# Side-chain substitutions in a nanobody against a gliding motility-associated protein

A tryptophan in a loop, beside a stretch of β-strands, was the most distinctive residue of the site. The target was a gliding motility-associated C-terminal domain-containing protein from Chitinophagaceae, and the binder was a nanobody. All structures and outcomes here were computed, and no affinity was measured.

Target sequence: MIRVIGITLVLLASLVYKSSAQEAKMNANQTQVKQRNIMIPNAFTPNGDGVNDVFKLINVSGEQLLELKIFNRWGTIVYSSTDAGEGWDGRYKNAEQPVGVYGYGIRIKYNDGVIETYRGTITLIR

Starting nanobody: QVQLQESGGGLVQAGGSLRLSCAASGSDFITLFMGWYRQAPGKEREQVAGIIFSGITDYADSVKGRFTISRDNDTVYLQMNSLKPEDTAVYYCAALALDKDGGGRFYEYWGQGTQVTVSS

In silico complex, binder last:
Amino acid sequence: MIRVIGITLVLLASLVYKSSAQEAKMNANQTQVKQRNIMIPNAFTPNGDGVNDVFKLINVSGEQLLELKIFNRWGTIVYSSTDAGEGWDGRYKNAEQPVGVYGYGIRIKYNDGVIETYRGTITLIR
Amino acid sequence: QVQLQESGGGLVQAGGSLRLSCAASGSDFITLFMGWYRQAPGKEREQVAGIIFSGITDYADSVKGRFTISRDNDTVYLQMNSLKPEDTAVYYCAALALDKDGGGRFYEYWGQGTQVTVSS
Repeated sequence: MIRVIGITLVLLASLVYKSSAQEAKMNANQTQVKQRNIMIPNAFTPNGDGVNDVFKLINVSGEQLLELKIFNRWGTIVYSSTDAGEGWDGRYKNAEQPVGVYGYGIRIKYNDGVIETYRGTITLIR
Repeated sequence: QVQLQESGGGLVQAGGSLRLSCAASGSDFITLFMGWYRQAPGKEREQVAGIIFSGITDYADSVKGRFTISRDNDTVYLQMNSLKPEDTAVYYCAALALDKDGGGRFYEYWGQGTQVTVSS
């Protein structure tokens, strides 16, 4: 009842407002192909040579990074960010972290409003 | 809200074996890491073994070759062989999980601990 009343009132209250503006928004959304092109790397080389020195998301284009956390084999979070333009340089508390495999958890809000959660591993190589 | 339930502790003679279990349960979560920690009386809690969701493991030097961590979905096991009196401690299960119901944030969870006593 409450959920139905809430939805119905919004739809009824916005029917006149939405006849033109909402149809334009919905048509614009349908004509924009929503693609999931973000790539999450599986390795990086934070050795200062200017190549793959940070771990970061690739091909971010309007998507929102809600949460990125990187953890070591003991479950310690060694990096956390909500800024997709940033990357992890392999340091934690001013110390270079050991080579090897690290885990990550990532939450991304895509342009269609869908939130996806990813987990994976990254290999730190020097 | 993830809950960790430990089992398998007890009293064993030196040289014996025990298998600990820890089941993670709750609504709508993703486990990223699970591990075992231990604390002997008067000592700091120390890492024993860890496993990430991909199956990659690590061990404290003091248990390497004697203990094996393994995982089946959201349950983690610690097979403890060739037990020594110095392995006597309360063993704690820990997990790092993404809790989809709590706004999708990362949380660290701990079990209540299970006593392992190795008699000489």

Residues are numbered sequentially along each chain, not by an antibody scheme. Every substitution was made in the nanobody, and each variant was built from and compared with the best design so far, called the working design.

1. The first substitution was L to W at position 98 in CDR3, where leucine rested against target R107 and T117. It did not alter the predicted association with the target, and leucine stayed. Tryptophan only grazed those residues, so its larger ring apparently added no useful packing.

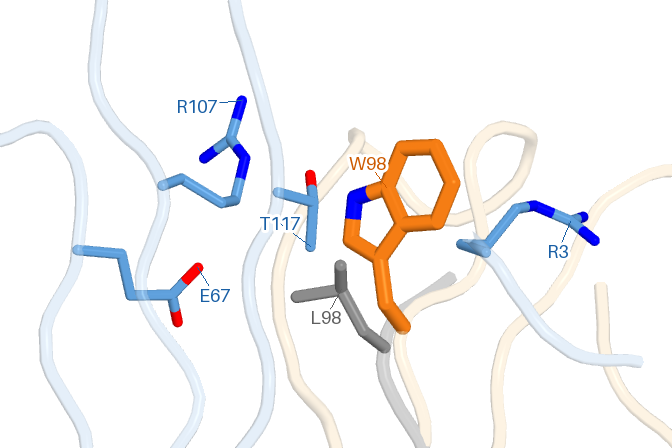
L to W at position 98 near target R107 and T117, with the old side chain gray, the new one orange and target residues blue. In every panel, a dashed line is a polar contact in that particular model; only those that persist from model to model count as bonds in the text.

2. In CDR2, D58 lay against target R73 and W74 and was changed to P. For predicted binding, this was beneficial, and the variant became the working design. Proline kept both contacts. Its nonpolar ring may have suited the tryptophan and the arginine's aliphatic stem better than a carboxylate, or it may have stiffened the backbone.

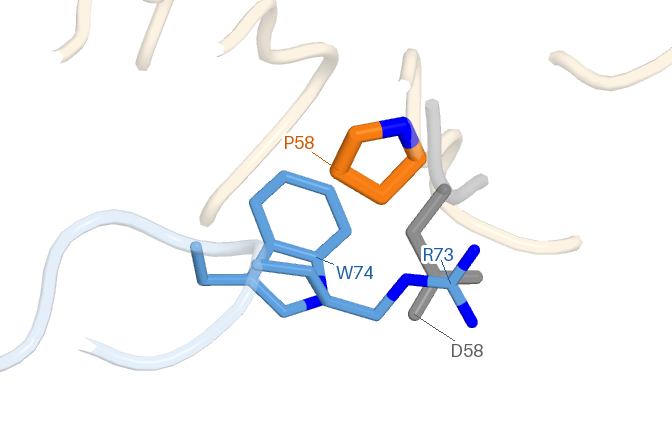
D to P at position 58, with target R73 and W74.

3. Next came I to T at position 30 in CDR1, where isoleucine touched target R119. Predicted affinity was preserved, and the substitution was not adopted. Threonine hardly reached R119, while binder F106 gained a contact with target I106. Either the isoleucine contributed little or the two changes offset each other.

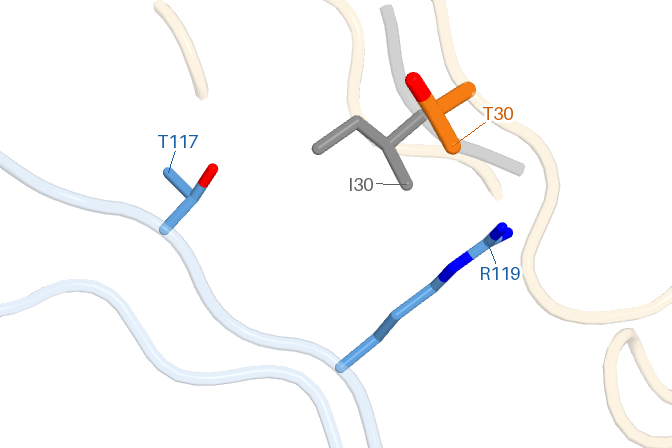
I to T at position 30, with target T117 and R119.

4. Binder I52 in CDR2, which met target F71 and R73, was changed to M. Predicted affinity stood above that of the working design, and methionine was carried forward. Its partners were the same, but a flexible, unbranched chain may have fitted against them more closely than β-branched isoleucine.

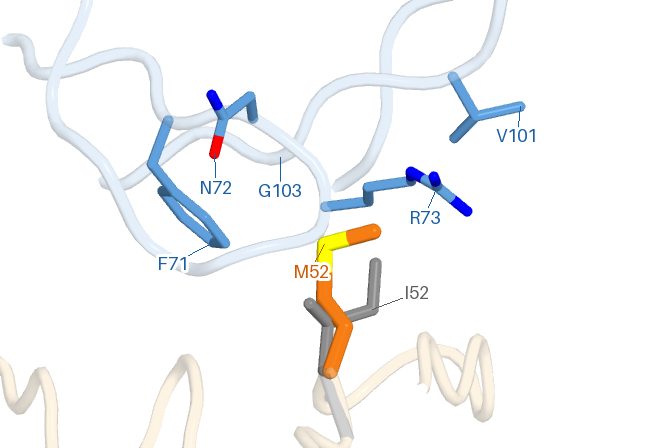
I to M at position 52, with target F71, R73, V101 and G103.

5. This variant carried G to N at position 50 in CDR2, where glycine just brushed target W74. Its modelled bond with the target was far weaker, and glycine stayed. Asparagine touched W74 and hydrogen-bonded to the backbone of target R73 and W74, and binder Q47 gained a hydrogen bond too. However, binder F53 lost target F71 and T121, suggesting that making room for a side chain disturbed the neighboring packing.

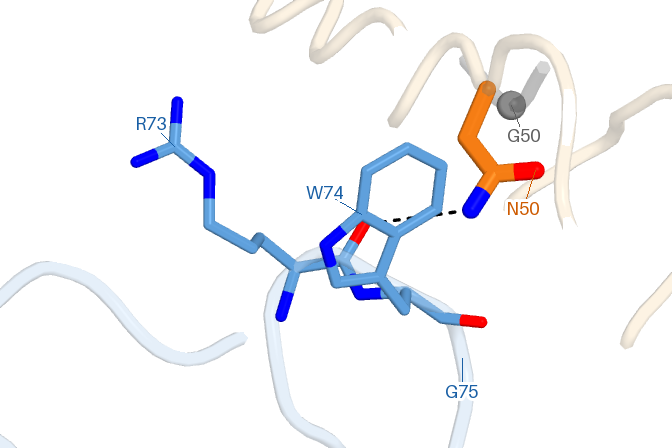
G to N at position 50, with target R73, W74 and G75.

6. In CDR1, F33 covered target W74 and G75. With F to T at position 33, the nanobody was predicted to bind much less readily, and the variant was discarded. Threonine touched target F71 and G75 but not W74. It was probably too small and polar to replace a ring against this loop.

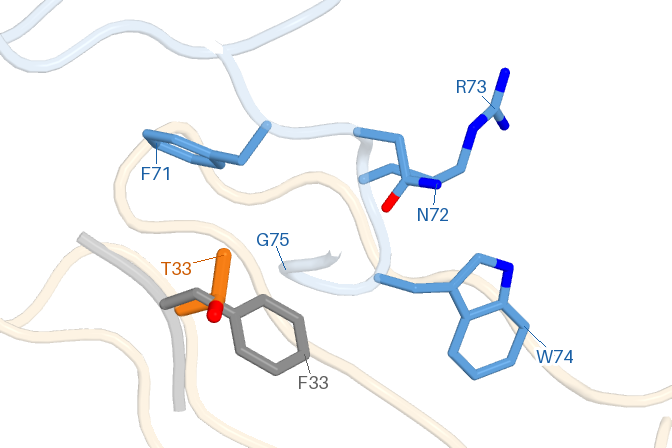
F to T at position 33, with target F71, W74 and G75.

7. Binder L96 in CDR3 sat against target F71 and I77 and was changed to A. This greatly weakened the predicted association, so leucine was retained. Alanine made only a glancing contact with target G75, and binder M52 also lost F71. Shortening the side chain probably left a gap in the hydrophobic cluster around that ring.

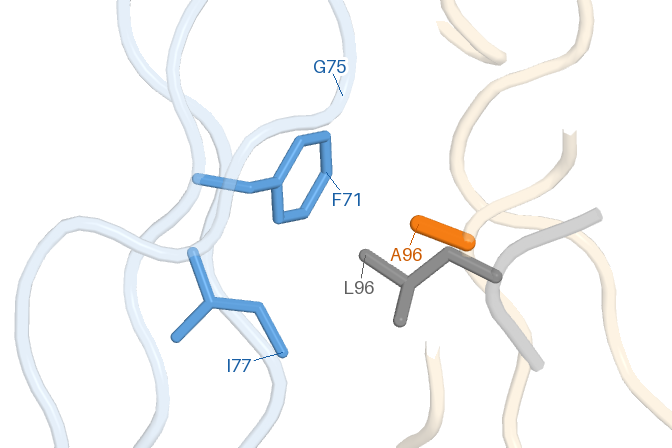
L to A at position 96, with target F71, G75 and I77.

8. The substitution I to L at position 56 in CDR2 replaced a residue that touched target V101. For predicted binding it was inconsequential, and the working design was unchanged. Leucine leaned on target R73 instead, apparently trading one contact for another of similar value.

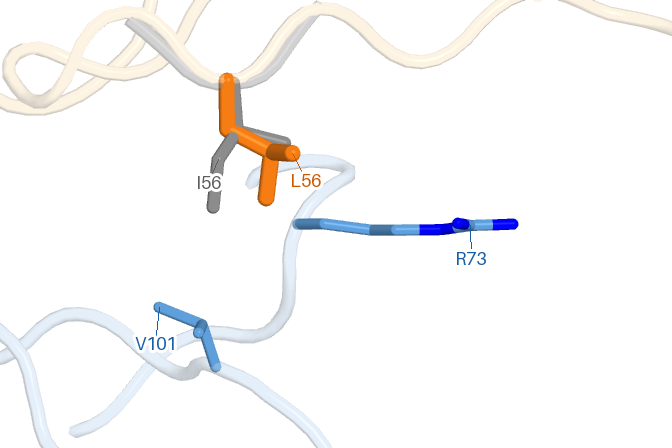
I to L at position 56, with target R73 and V101.

9. Two CDR1 substitutions came together: L to D at position 32 and F to G at position 33. Leucine had contacted target F71 and R119, and phenylalanine target W74 and G75. Predicted affinity fell steeply, and neither was kept. The variant could not be placed reliably on the target, so its contacts were unknown. Losing adjacent hydrophobic side chains was a plausible cause, but their shares could not be separated.

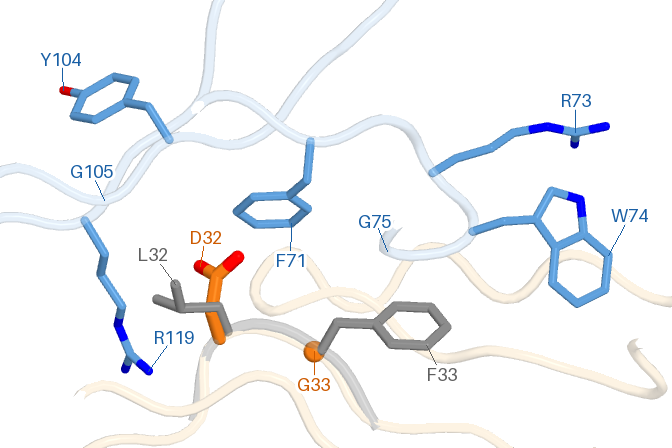
L to D at position 32 and F to G at position 33, laid onto the earlier design's pose, with target F71, W74, G75 and R119.

10. Binder M52, lying against target F71 and R73, was changed to L. Predicted affinity stood below that of the working design, which kept methionine. Leucine touched the same residues, so the contacts did not explain the difference. Both branched residues had fared worse than methionine, consistent with a preference for a slender, flexible chain.

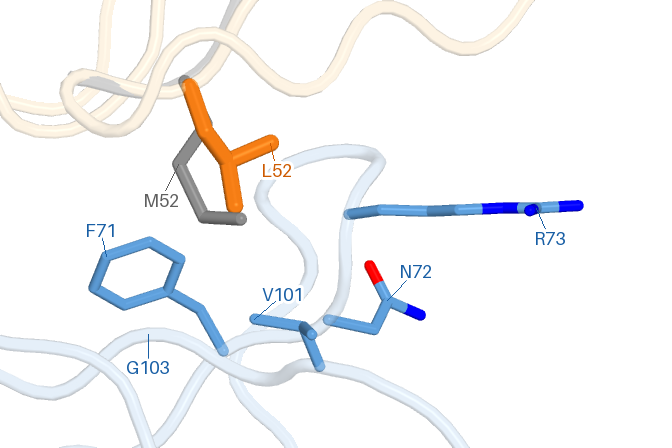
M to L at position 52, with target F71, R73, V101 and G103.

11. This variant combined T to W at position 31 in CDR1 with F to R at position 53 in CDR2. T31 had made a backbone hydrogen bond with target R119, and F53 had spanned target F71, R119, G120 and T121. The modelled bond with the target was weaker, and the pair was rejected. Tryptophan found no stable partner, and arginine kept only R119, bringing like charges together. Binder L98 also lost target R107, and binder F106 its hydrogen bond to target E67. Repulsion may have contributed, although neither substitution was tested alone.

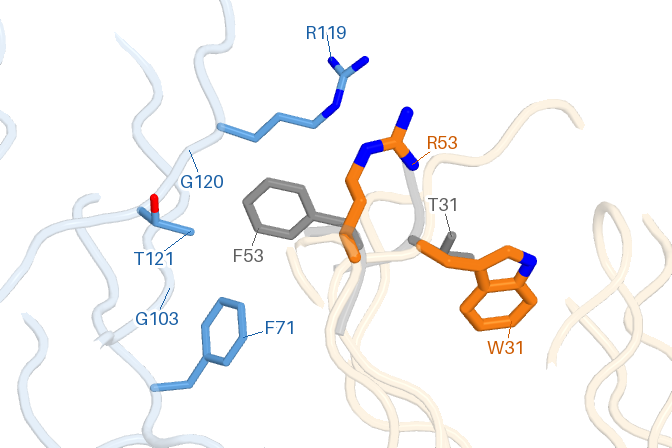
F to R at position 53 and T to W at position 31, with target F71, R119, G120 and T121.

12. Next, P to Y at position 58 accompanied G to S at position 104 in CDR3. Proline had touched target R73 and W74, and glycine had formed a backbone hydrogen bond with target R107. The nanobody was now expected to bind far less readily, and both were dropped. Tyrosine kept only R73, and serine scarcely met R107. Binder F53 lost target F71, while binder F33 gained it and M52 gained target Y102. Either substitution could have unsettled the fit.

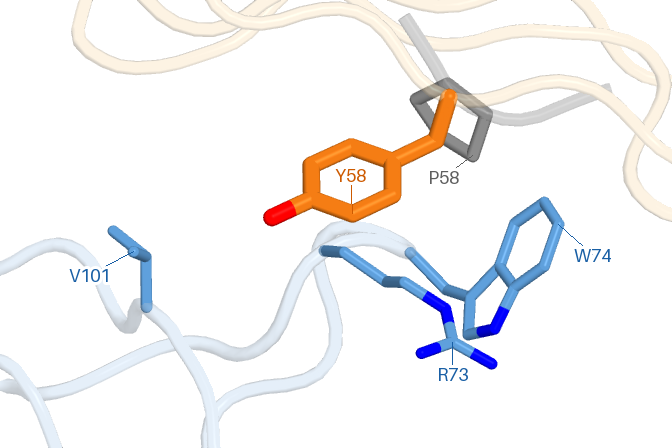
P to Y at position 58, with target R73, W74 and V101.

13. Binder F33, against target W74 and G75, was changed to L. This weakened the predicted association, though less than threonine had, and phenylalanine stayed. Leucine kept both partners and added target F71. Hydrophobic bulk thus seemed to replace a flat aromatic ring only in part.

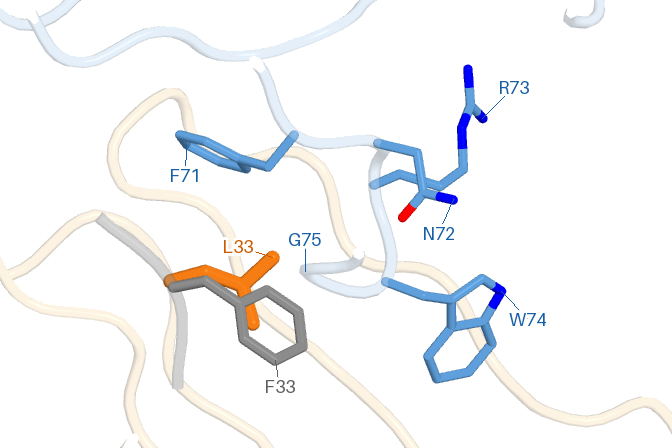
F to L at position 33, with target F71, W74 and G75.

14. The substitution L to T at position 32 replaced the leucine touching target F71 and R119. It was harmful to predicted binding and was not kept. Threonine retained both contacts, but binder F53 lost target F71 and T121. The shorter, β-branched side chain may have supported the surrounding packing less well.

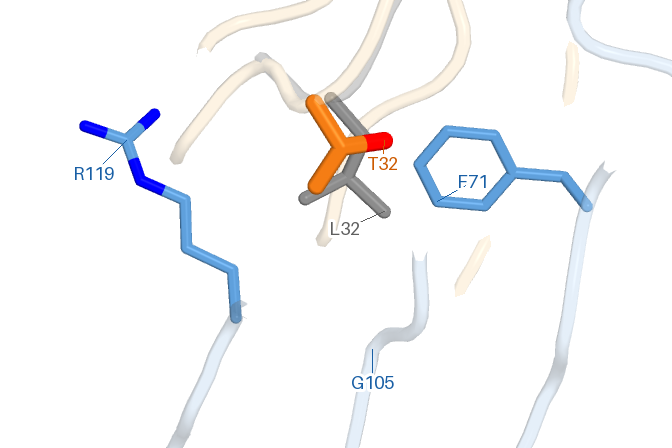
L to T at position 32, with target F71, G105 and R119.

15. The same leucine, against target F71 and R119, was then changed to I. Predicted affinity dropped sharply, and L32 remained. Isoleucine kept both partners, but binder M52 lost target F71 and binder F53 lost target T121. Since hydrophobic isoleucine fared even worse than threonine, their shared β-branching seemed a likelier problem than polarity.

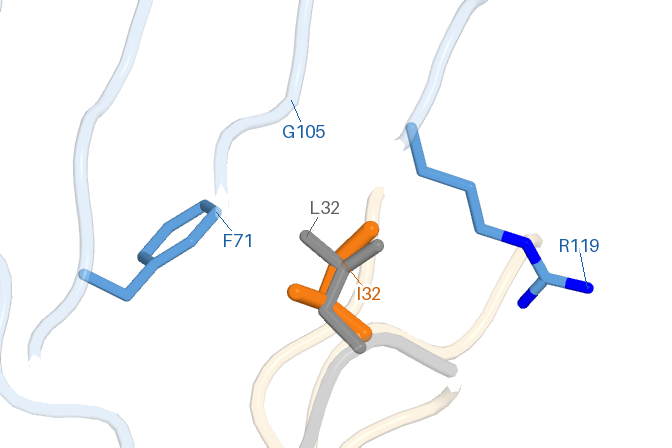
L to I at position 32, with target F71, G105 and R119.

16. This variant joined F to Y at position 33 with F to I at position 106 in CDR3. F33 had covered target W74 and G75, while F106 had touched target E67, K69 and G105 and made a backbone hydrogen bond with E67. Predicted affinity stood above that of the working design, and both were adopted. Tyrosine kept the old contacts, added target F71 and hydrogen-bonded to the W74 backbone, while isoleucine preserved those of F106. Binder M52 gained target G103, and binder R105 hydrogen-bonded to the backbone of target L66. Binder F53 lost target T121, and binder L98 and G104 lost target R107. The tyrosine's hydrogen bond was a plausible contributor, but neither substitution could be credited alone.

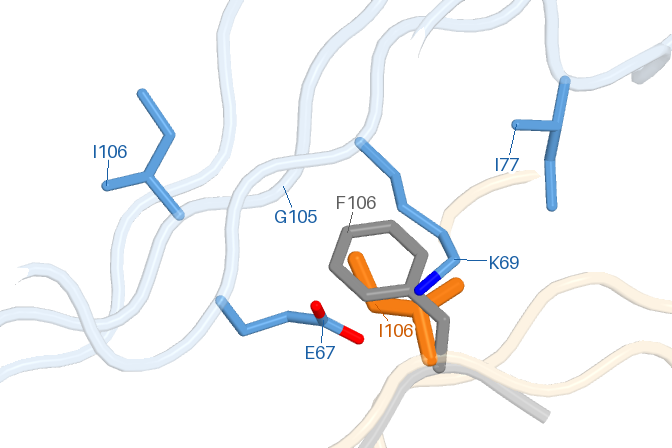
F to I at position 106, with target E67, K69 and G105.

Variant 16 was the best design overall. It carried Y33, M52, P58 and I106, had a confidently modelled interface, and was predicted to bind far better than the starting nanobody.

Final nanobody: QVQLQESGGGLVQAGGSLRLSCAASGSDFITLYMGWYRQAPGKEREQVAGIMFSGITPYADSVKGRFTISRDNDTVYLQMNSLKPEDTAVYYCAALALDKDGGGRIYEYWGQGTQVTVSS

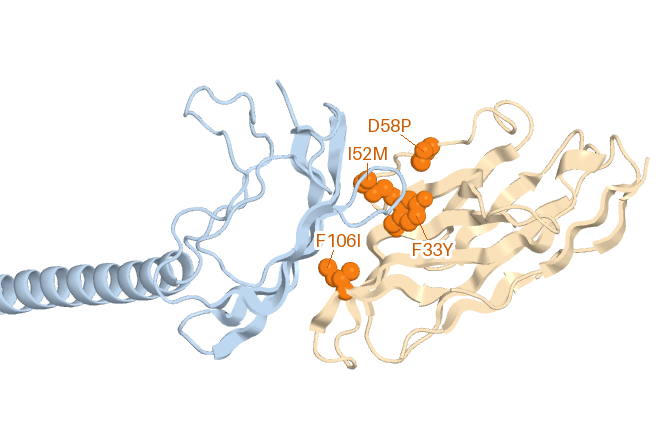
The final complex, with the target pale blue, the nanobody pale orange and the side chains that differ from the start as orange spheres.

The predictions favored a closely fitted hydrophobic cluster around target F71: leucine at binder positions 32 and 96, methionine at 52 and, less certainly, phenylalanine at 53. Against the target's R73–G75 loop, they favored an aromatic residue at 33, proline at 58 and glycine at 50. Tyrosine at 33 was supported only together with isoleucine at 106. Binder positions 30, 56 and 98 each tolerated the one alternative tried.

The predictions argued against branched replacements at 52, β-branching at 32, smaller side chains at 33 or 96, and probably positive charge beside target R119. New hydrogen bonds were not enough when they came at the cost of packing around target F71.